# Side-chain changes in a minibinder against an Anaerobacillus cytosolic protein

Target, a cytosolic protein from Anaerobacillus (possibly one domain of it): MGIKDKINKYISAHTETKEKHVDKELQTRYYKTMKDKSFNELLNIFHQNSNFKVKSSSVDRGEIIVDGIGKKRIFVIATVVMVAPNRTAIDFAVTTETVLPMDFGYSATVIKSLYQKVDQQLEYVGSGLGDQLMK

Starting binder, 72 residues: DTMNVVFKAPRGDEDALREAVAGLPPEVADLAVDALRDGRDEAEIDADGGTVRAILFDDDNRTYVLFRIPDN

Predicted structure:
């Protein structure tokens, strides 16, 4: 019995992007760019919004951890993975602090807004492409 | 997939944090409480399904702990 089974009674509201998400707007997005450029652009996006405070970042791990203090307390993890030269995947996980088992789409709305900002700065090339590279 | 769960306690209050996470398996609860005690804001433990992470966030009044659990 794994640790997940022992704590499955605890629920927080969160949304995470993935390759085969039923909502196409929450599928992993790929950009025609190198890892370092995409990582720096994500940092710029977070730094330009006063509701976000970057807690930590590691270009080597391709990870940015962000503290969100807007209308709801949220915790954001952004992940950057270069899967091939000039093709970089960006993923987001957003967790909302709430006493309810759901956030009524707030975390998903945050992700969609973040992707809109990324799309303005980087060349989007597709969604959900990583499964073929992982097989 | 990952399961994320968040707990909170008064800022820096180790006893309150242990009470808040007391219902979790001891190895997971200890992960967060030990990190707070040691002044670390992240900690992890390897488990059967992958790595469990505890990430501590502070504001003026609260310590939050985000647990990130792999979905195997």
């Amino acid at each position: 019995m794994g640790i997940k089974d022992k704590i499955n009674k605890y629920i927080s509201a969160h949304t995470e992007t993935k390759e085969k998400h039923v909502d196409k707007e929450l599928q992993t997005r790929y950009y025609k760019t190198m890892k370092d450029k995409s990582f720096n652009e994500l940092l710029n996006i977070f730094h330009q919004n006063s509701n976000f405070k970057v807690k930590s970042s590691s270009v080597d791990r391709g990870e940015i951890i962000v503290d969100g203090i807007g209308k709801k307390r949220i915790f954001v993890i952004a992940t950057v993975v270069m899967v091939a030269p000039n093709r970089t995947a960006i993923d987001f996980a957003v967790t909302t602090e709430t006493v309810l088992p759901m956030d009524f789409g707030y975390s998903a709305t945050v992700i969609k807004s973040l992707y809109q900002k990324v799309d303005q700065q980087l060349e989007y090339v597709g969604s959900g492409l990583g499964d073929q590279l992982m097989k | 997939d990952t399961m994320n769960v968040v707990f909170k306690a008064p800022r820096g209050d180790e006893d309150a944090l242990r009470e808040a996470v007391a219902g979790l398996p001891p190895e997971v609860a200890d992960l967060a409480v030990d990190a707070l005690r040691d002044g670390r804001d992240e900690a992890e433990i390897d488990a059967d399904g992958g790595t469990v992470r505890a990430i501590l966030f502070d504001d003026d009044n609260r310590t939050y702990v985000l647990f990130r659990i792999p979905d195997n």

The site spanned the target's N-terminal helix (Ile3, Ile7), the adjoining loop (Tyr10, Ser12), and a sheet surface where Ile65 and Phe75 lay among charged residues. All structures and outcomes were computed, and none was measured. Each variant was built on, and compared with, the best design so far, called the baseline.

## The first and third strands

Leu56Thr changed a third-strand residue that hydrogen-bonded to the backbone level of contact with target Lys55. It seemed to help predicted binding and was carried forward. Thr56 kept that backbone bond, while binder Met3 and Val5 gained packing on target Ile11. Threonine suits strands, so the benefit may have been indirect.

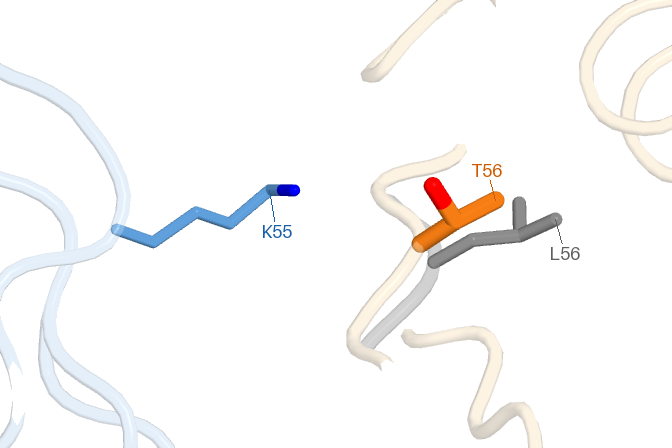
Leu56Thr near target Lys55, with the old side chain gray, the new one orange and target residues blue. Dashes in these pictures mark polar contacts in a single prediction; the discussion ignores those that don't recur across predictions.

Val6Leu lengthened a first-strand residue that packed on target Phe75 and Glu97 and made a backbone hydrogen bond to Ser12. Predicted binding went down. Leucine kept the packing but lost the bond, suggesting that its extra length displaced the strand.

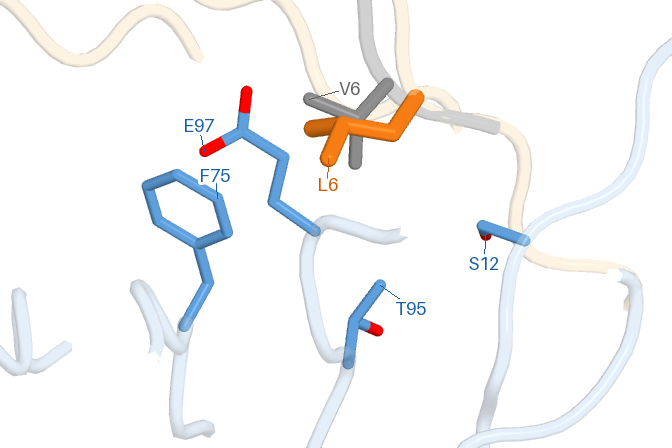
Val6Leu with target Ser12, Phe75, Thr95 and Glu97.

Met3His and Glu42Asp came together. Met3 had packed on target Lys4, Ile7 and Ile11, while Glu42 paired with target Arg61 near the like-charged Glu63. In silico, affinity rose, and both were kept. His3 packed on target Ile7 and Asn8 and hydrogen-bonded to the Tyr10 backbone, whereas Asp42 lost the salt bridge. The new bond was a plausible cause, although neither change was isolated.

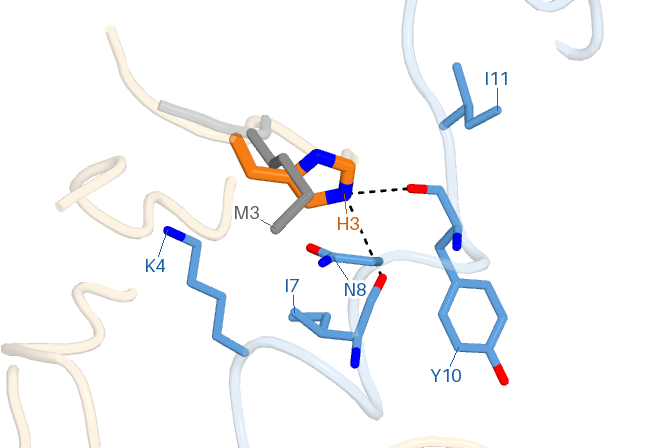
Met3His with target Lys4, Ile7, Asn8, Tyr10 and Ile11.

Thr56Leu restored the original residue at the backbone bond to target Lys55. It appeared to hurt predicted binding. That bond persisted, but binder His3 lost its bond to target Tyr10, again suggesting an indirect effect.

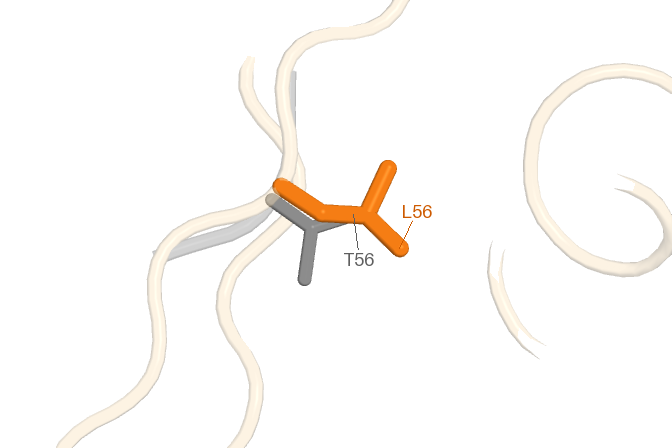
Thr56Leu, with no target residue close enough to be drawn.

## Contacts around the target helix

Asp58Trp and Asp71Trp replaced a third-strand residue that grazed target Asp67 and Arg73 and a fourth-strand residue salt-bridged to target Lys4. Predicted binding fell sharply. The complex could not be modelled reliably, perhaps because of the added bulk or lost charge.

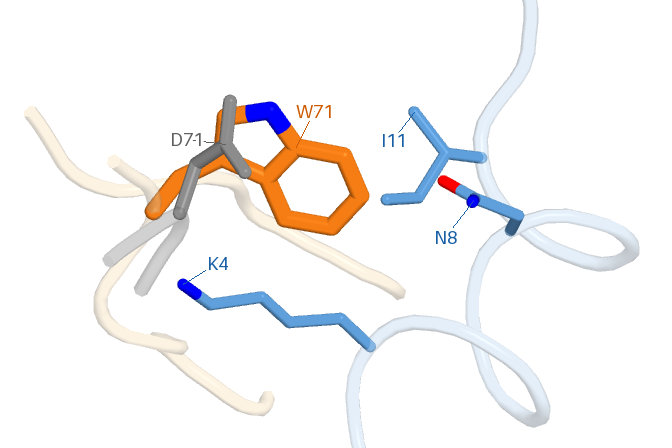
Asp71Trp with target Lys4, Asn8 and Ile11.

Leu24Lys and Ala47Asp altered a loop residue lying against target Ile7 and Tyr10 and a second-strand residue against target Ile3. Computed affinity was far lower. No dependable binding arrangement emerged, possibly because burying charges against hydrophobic side chains is costly.

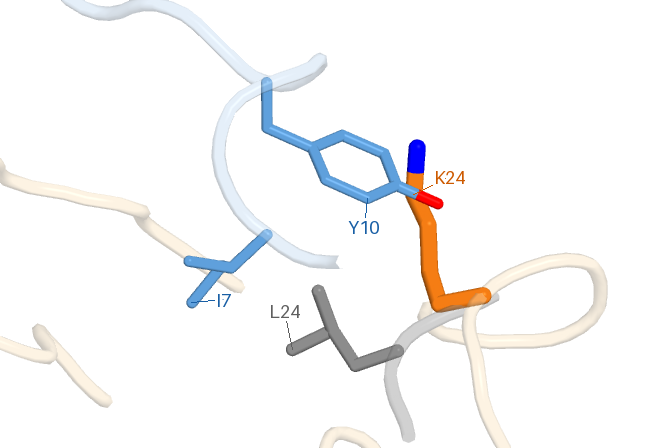
Leu24Lys, laid onto the earlier design's pose, with target Ile7 and Tyr10.

Ala47Val enlarged the same contact with target Ile3, while Pro70Ala replaced a fourth-strand residue that brushed target Lys4. The pair seemed to help predicted binding and entered the baseline. Val47 still packed on Ile3, and Ala70 made no lasting contact. Better hydrophobic filling or a more regular strand could have been responsible.

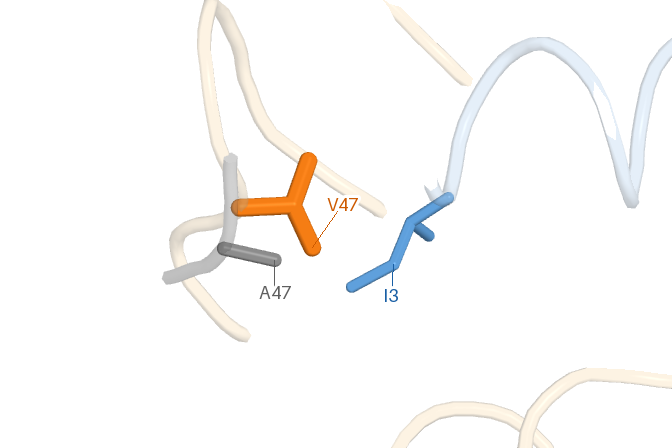
Ala47Val with target Ile3.

## The sheet surface and the Tyr10 loop

Ile55Val shortened a third-strand residue that packed on target Lys55 and Ile65. Predicted binding dropped steeply. Valine reached only Ile65, so the missing methyl group probably helped cover the hydrocarbon stem of Lys55.

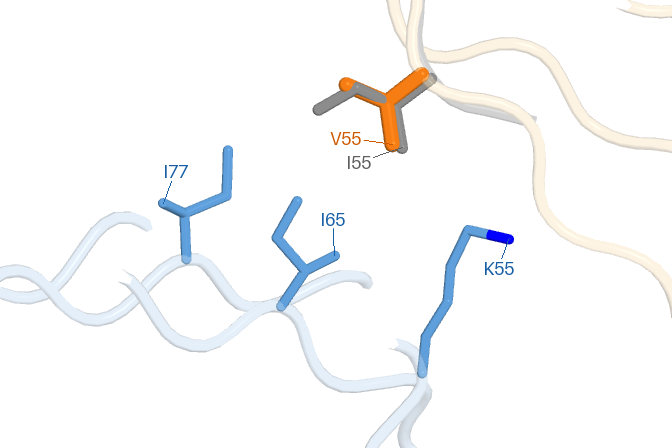
Ile55Val with target Lys55, Ile65 and Ile77.

Lys8Ala truncated a first-strand residue that packed and formed a salt bridge with target Glu97. In silico, affinity was much lower. Alanine scarcely reached Glu97, and binder Val6 lost its bond to target Ser12. The charge pair probably anchored this end of the strand.

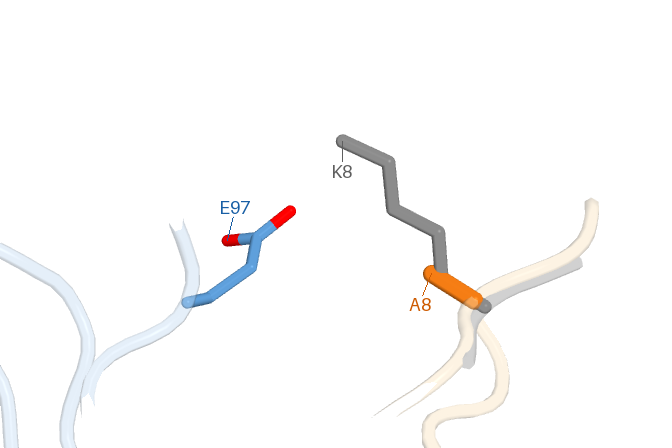
Lys8Ala with target Glu97.

His3Met and Val6Leu changed the residues bonded to target Tyr10 and Ser12, respectively. Together they appeared to hurt predicted binding severely. The binder could not be placed with confidence. Neither replacement had made those bonds earlier, so the first strand may have lost both supports.

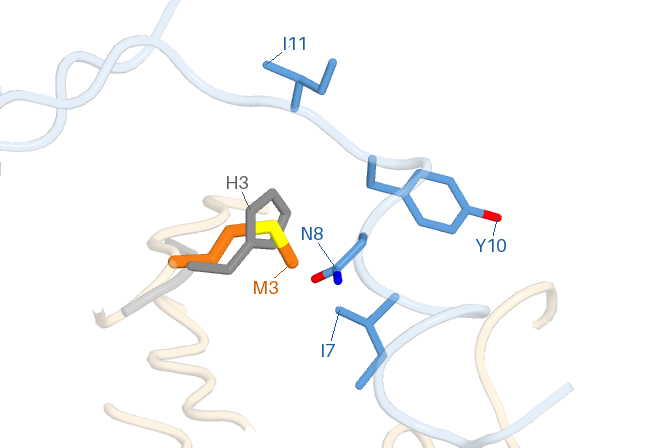
His3Met, laid onto the earlier design's pose, with target Ile7, Asn8, Tyr10 and Ile11.

Gly23Leu added a side chain to a loop residue whose backbone hydrogen-bonded to target Tyr10. Predicted binding went far down. The bond disappeared, as did binder Leu24's packing on target Ile7. The loop may have required a conformation that glycine adopts more easily.

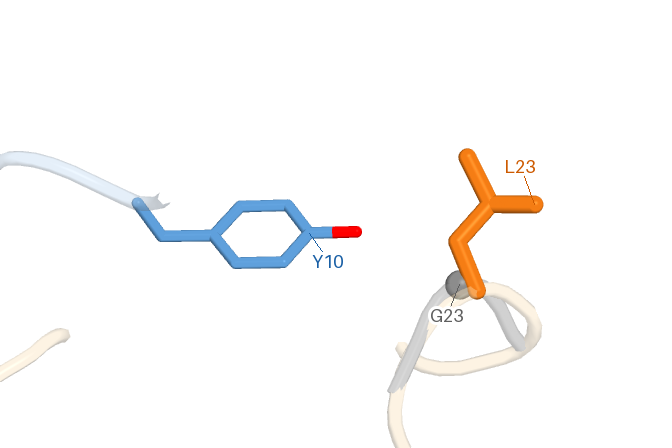
Gly23Leu with target Tyr10.

## The third and fourth strands and a nearby loop

Arg68Gln and Ile69Met altered adjacent fourth-strand residues. Arg68 had paired with target Glu16 and packed on Ile77, while Ile69 rested on target Lys4 and Ile7. Computed affinity decreased. Met69 kept those contacts, but Gln68 lost the salt bridge and only grazed Ile77, making it the likelier, though untested, cause.

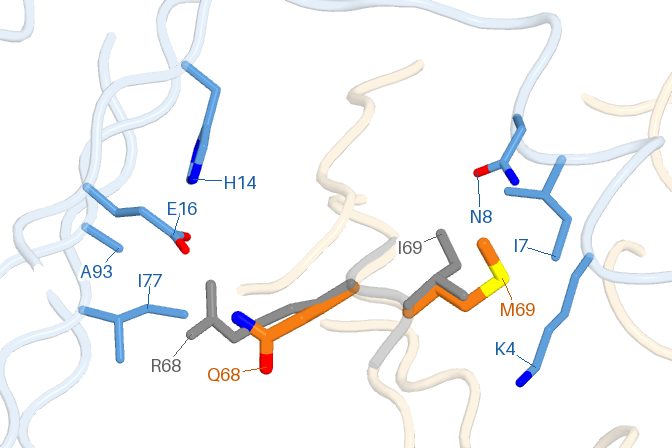
Ile69Met and Arg68Gln with target Lys4, Ile7, Asn8, His14, Glu16, Ile77 and Ala93.

Thr56Pro revisited the residue whose backbone bonded to target Lys55. It seemed to hurt predicted binding. The bond survived, but binder His3 and Pro25 lost contact with target Ile7. Local contacts did not explain the result, though proline, like leucine, favors strands less than threonine does.

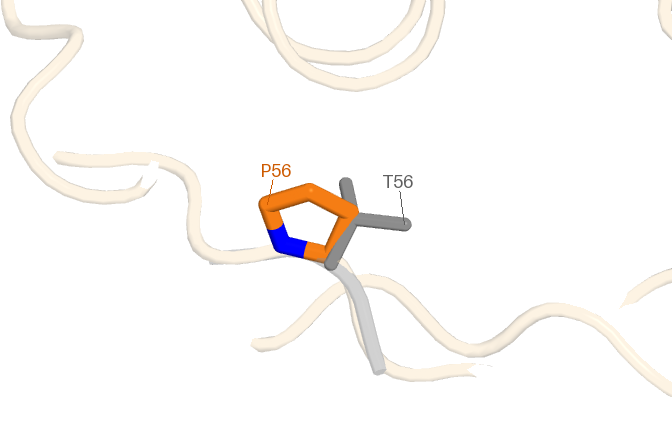
Thr56Pro, with no target residue near enough to be drawn.

Thr56Leu was then combined with Phe57Leu. Thr56 had bonded to target Lys55, and Phe57 had covered target Lys55, Ile65, Asp67 and Phe75. Predicted binding declined greatly. Leu56 made no stable contact, and Leu57 retained only Lys55 and Phe75. Losing the broad ring probably compounded the penalty seen with Thr56Leu alone.

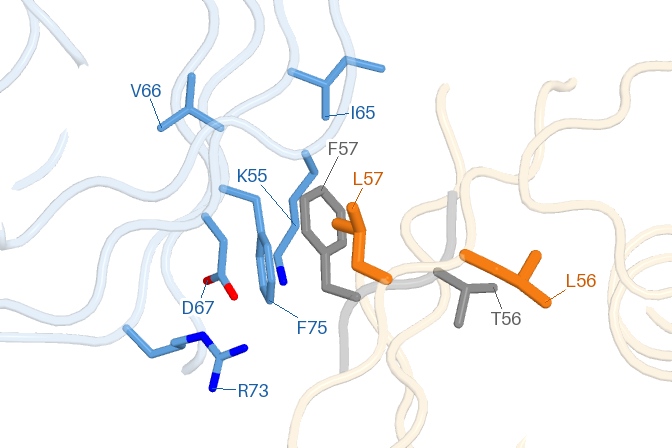
Phe57Leu and Thr56Leu with target Lys55, Ile65, Val66, Asp67, Arg73 and Phe75.

Tyr64Arg replaced a fourth-strand ring packed on target Arg73, Phe75 and Glu97. In silico, affinity fell markedly. Arginine formed salt bridges with target Asp67 and Glu97 but sat near the positive Arg73, while binder His3 lost its bond to target Tyr10. The new charge pairs apparently did not offset the repulsion and the lost ring.

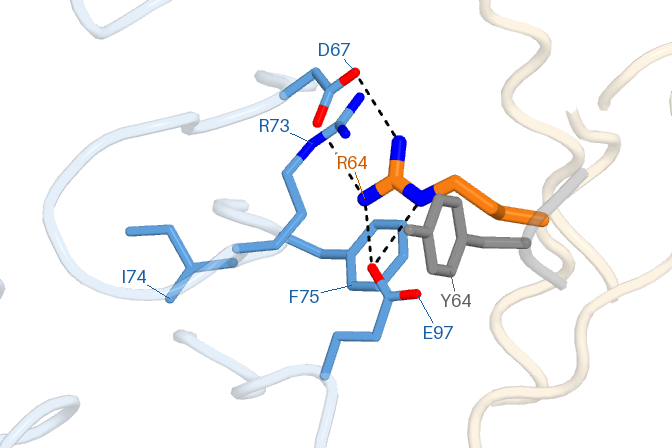
Tyr64Arg with target Asp67, Arg73, Ile74, Phe75 and Glu97.

Ile69Ala and Asp71Glu changed the fourth strand's packing on target Lys4 and Ile7 and its salt bridge to Lys4. The pair seemed not to matter for predicted binding and was not adopted. Ala69 largely withdrew, while Glu71 kept the bridge and added packing on Lys4. Either the effects cancelled or both positions were tolerant.

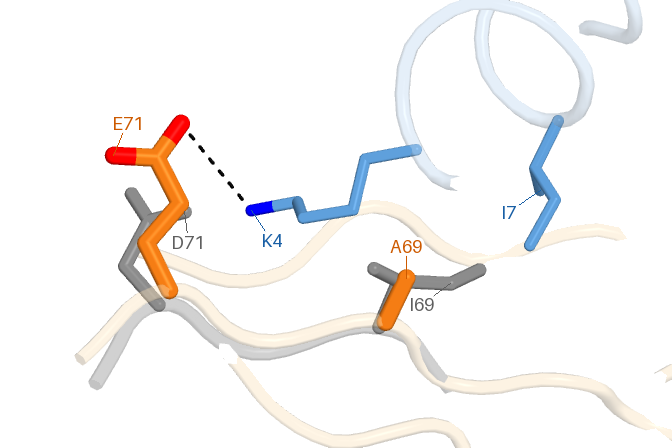
Ile69Ala and Asp71Glu with target Lys4 and Ile7.

Phe57Leu and Tyr64Phe altered two rings that met target Phe75, the first also touching Lys55, Ile65 and Asp67, and the second Arg73 and Glu97. Predicted binding went down sharply. Phe64 kept tyrosine's packing, whereas Leu57 again lost Ile65 and Asp67. This implicated position 57, although a role for the tyrosine hydroxyl could not be excluded.

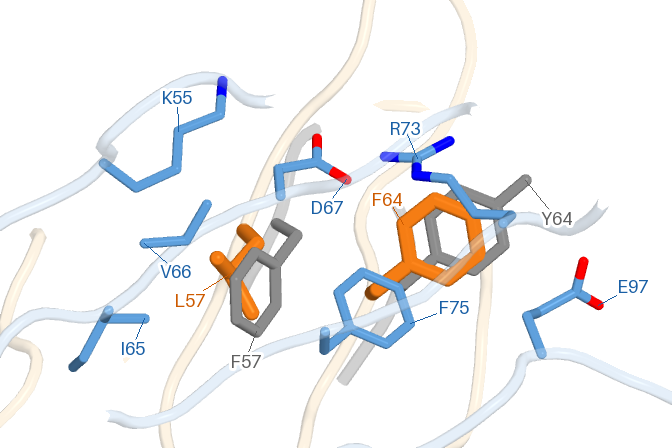
Phe57Leu and Tyr64Phe with target Lys55, Ile65, Val66, Asp67, Arg73, Phe75 and Glu97.

Asp41Ser and Val52Ala replaced a loop residue salt-bridged to target Lys55 and a third-strand residue at the fringe of target Ile7. Computed affinity was lower. Ser41 offered Lys55 only a hydrogen bond, and Ala52 made no persistent contact. The lost charge pair or looser packing within the binder may have contributed.

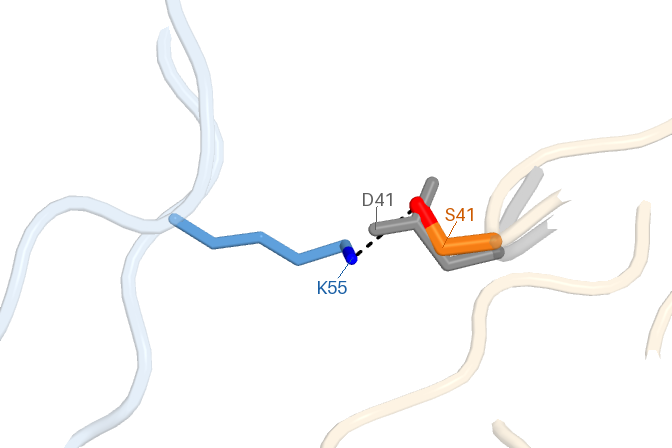
Asp41Ser with target Lys55.

## The complete interface

The best design carried Met3His, Glu42Asp, Ala47Val, Leu56Thr and Pro70Ala. Its interface was modelled with confidence, and its predicted binding was far better than that of the starting binder.

Final binder: DTHNVVFKAPRGDEDALREAVAGLPPEVADLAVDALRDGRDDAEIDVDGGTVRAITFDDDNRTYVLFRIADN

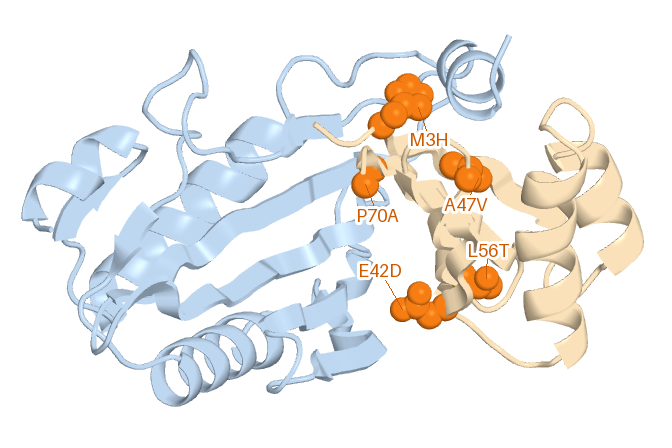
The final complex, with the target pale blue, the binder pale orange and side chains that differ from the start as orange spheres.

Against the target's Ile3, Ile7 and Tyr10, the predictions favored hydrophobic side chains such as binder Leu24 and Val47, with glycine at position 23. Along the first strand they favored Val6 bonding to target Ser12, Lys8 pairing with target Glu97 and, less certainly, His3 bonding to the target's Tyr10 backbone.

On the sheet surface around target Lys55, Ile65 and Phe75, they favored binder Ile55 and aromatic rings at 57 and 64, with threonine at 56 in a supporting role. Paired changes also pointed toward keeping binder Asp41 opposite target Lys55 and binder Arg68 opposite target Glu16.

The predictions disfavored shrinking binder residues 8, 55 or 57, enlarging 6 or 23, and placing arginine at 64 beside target Arg73. They also weighed against introducing charges at 24 and 47 together, or tryptophans at 58 and 71 together.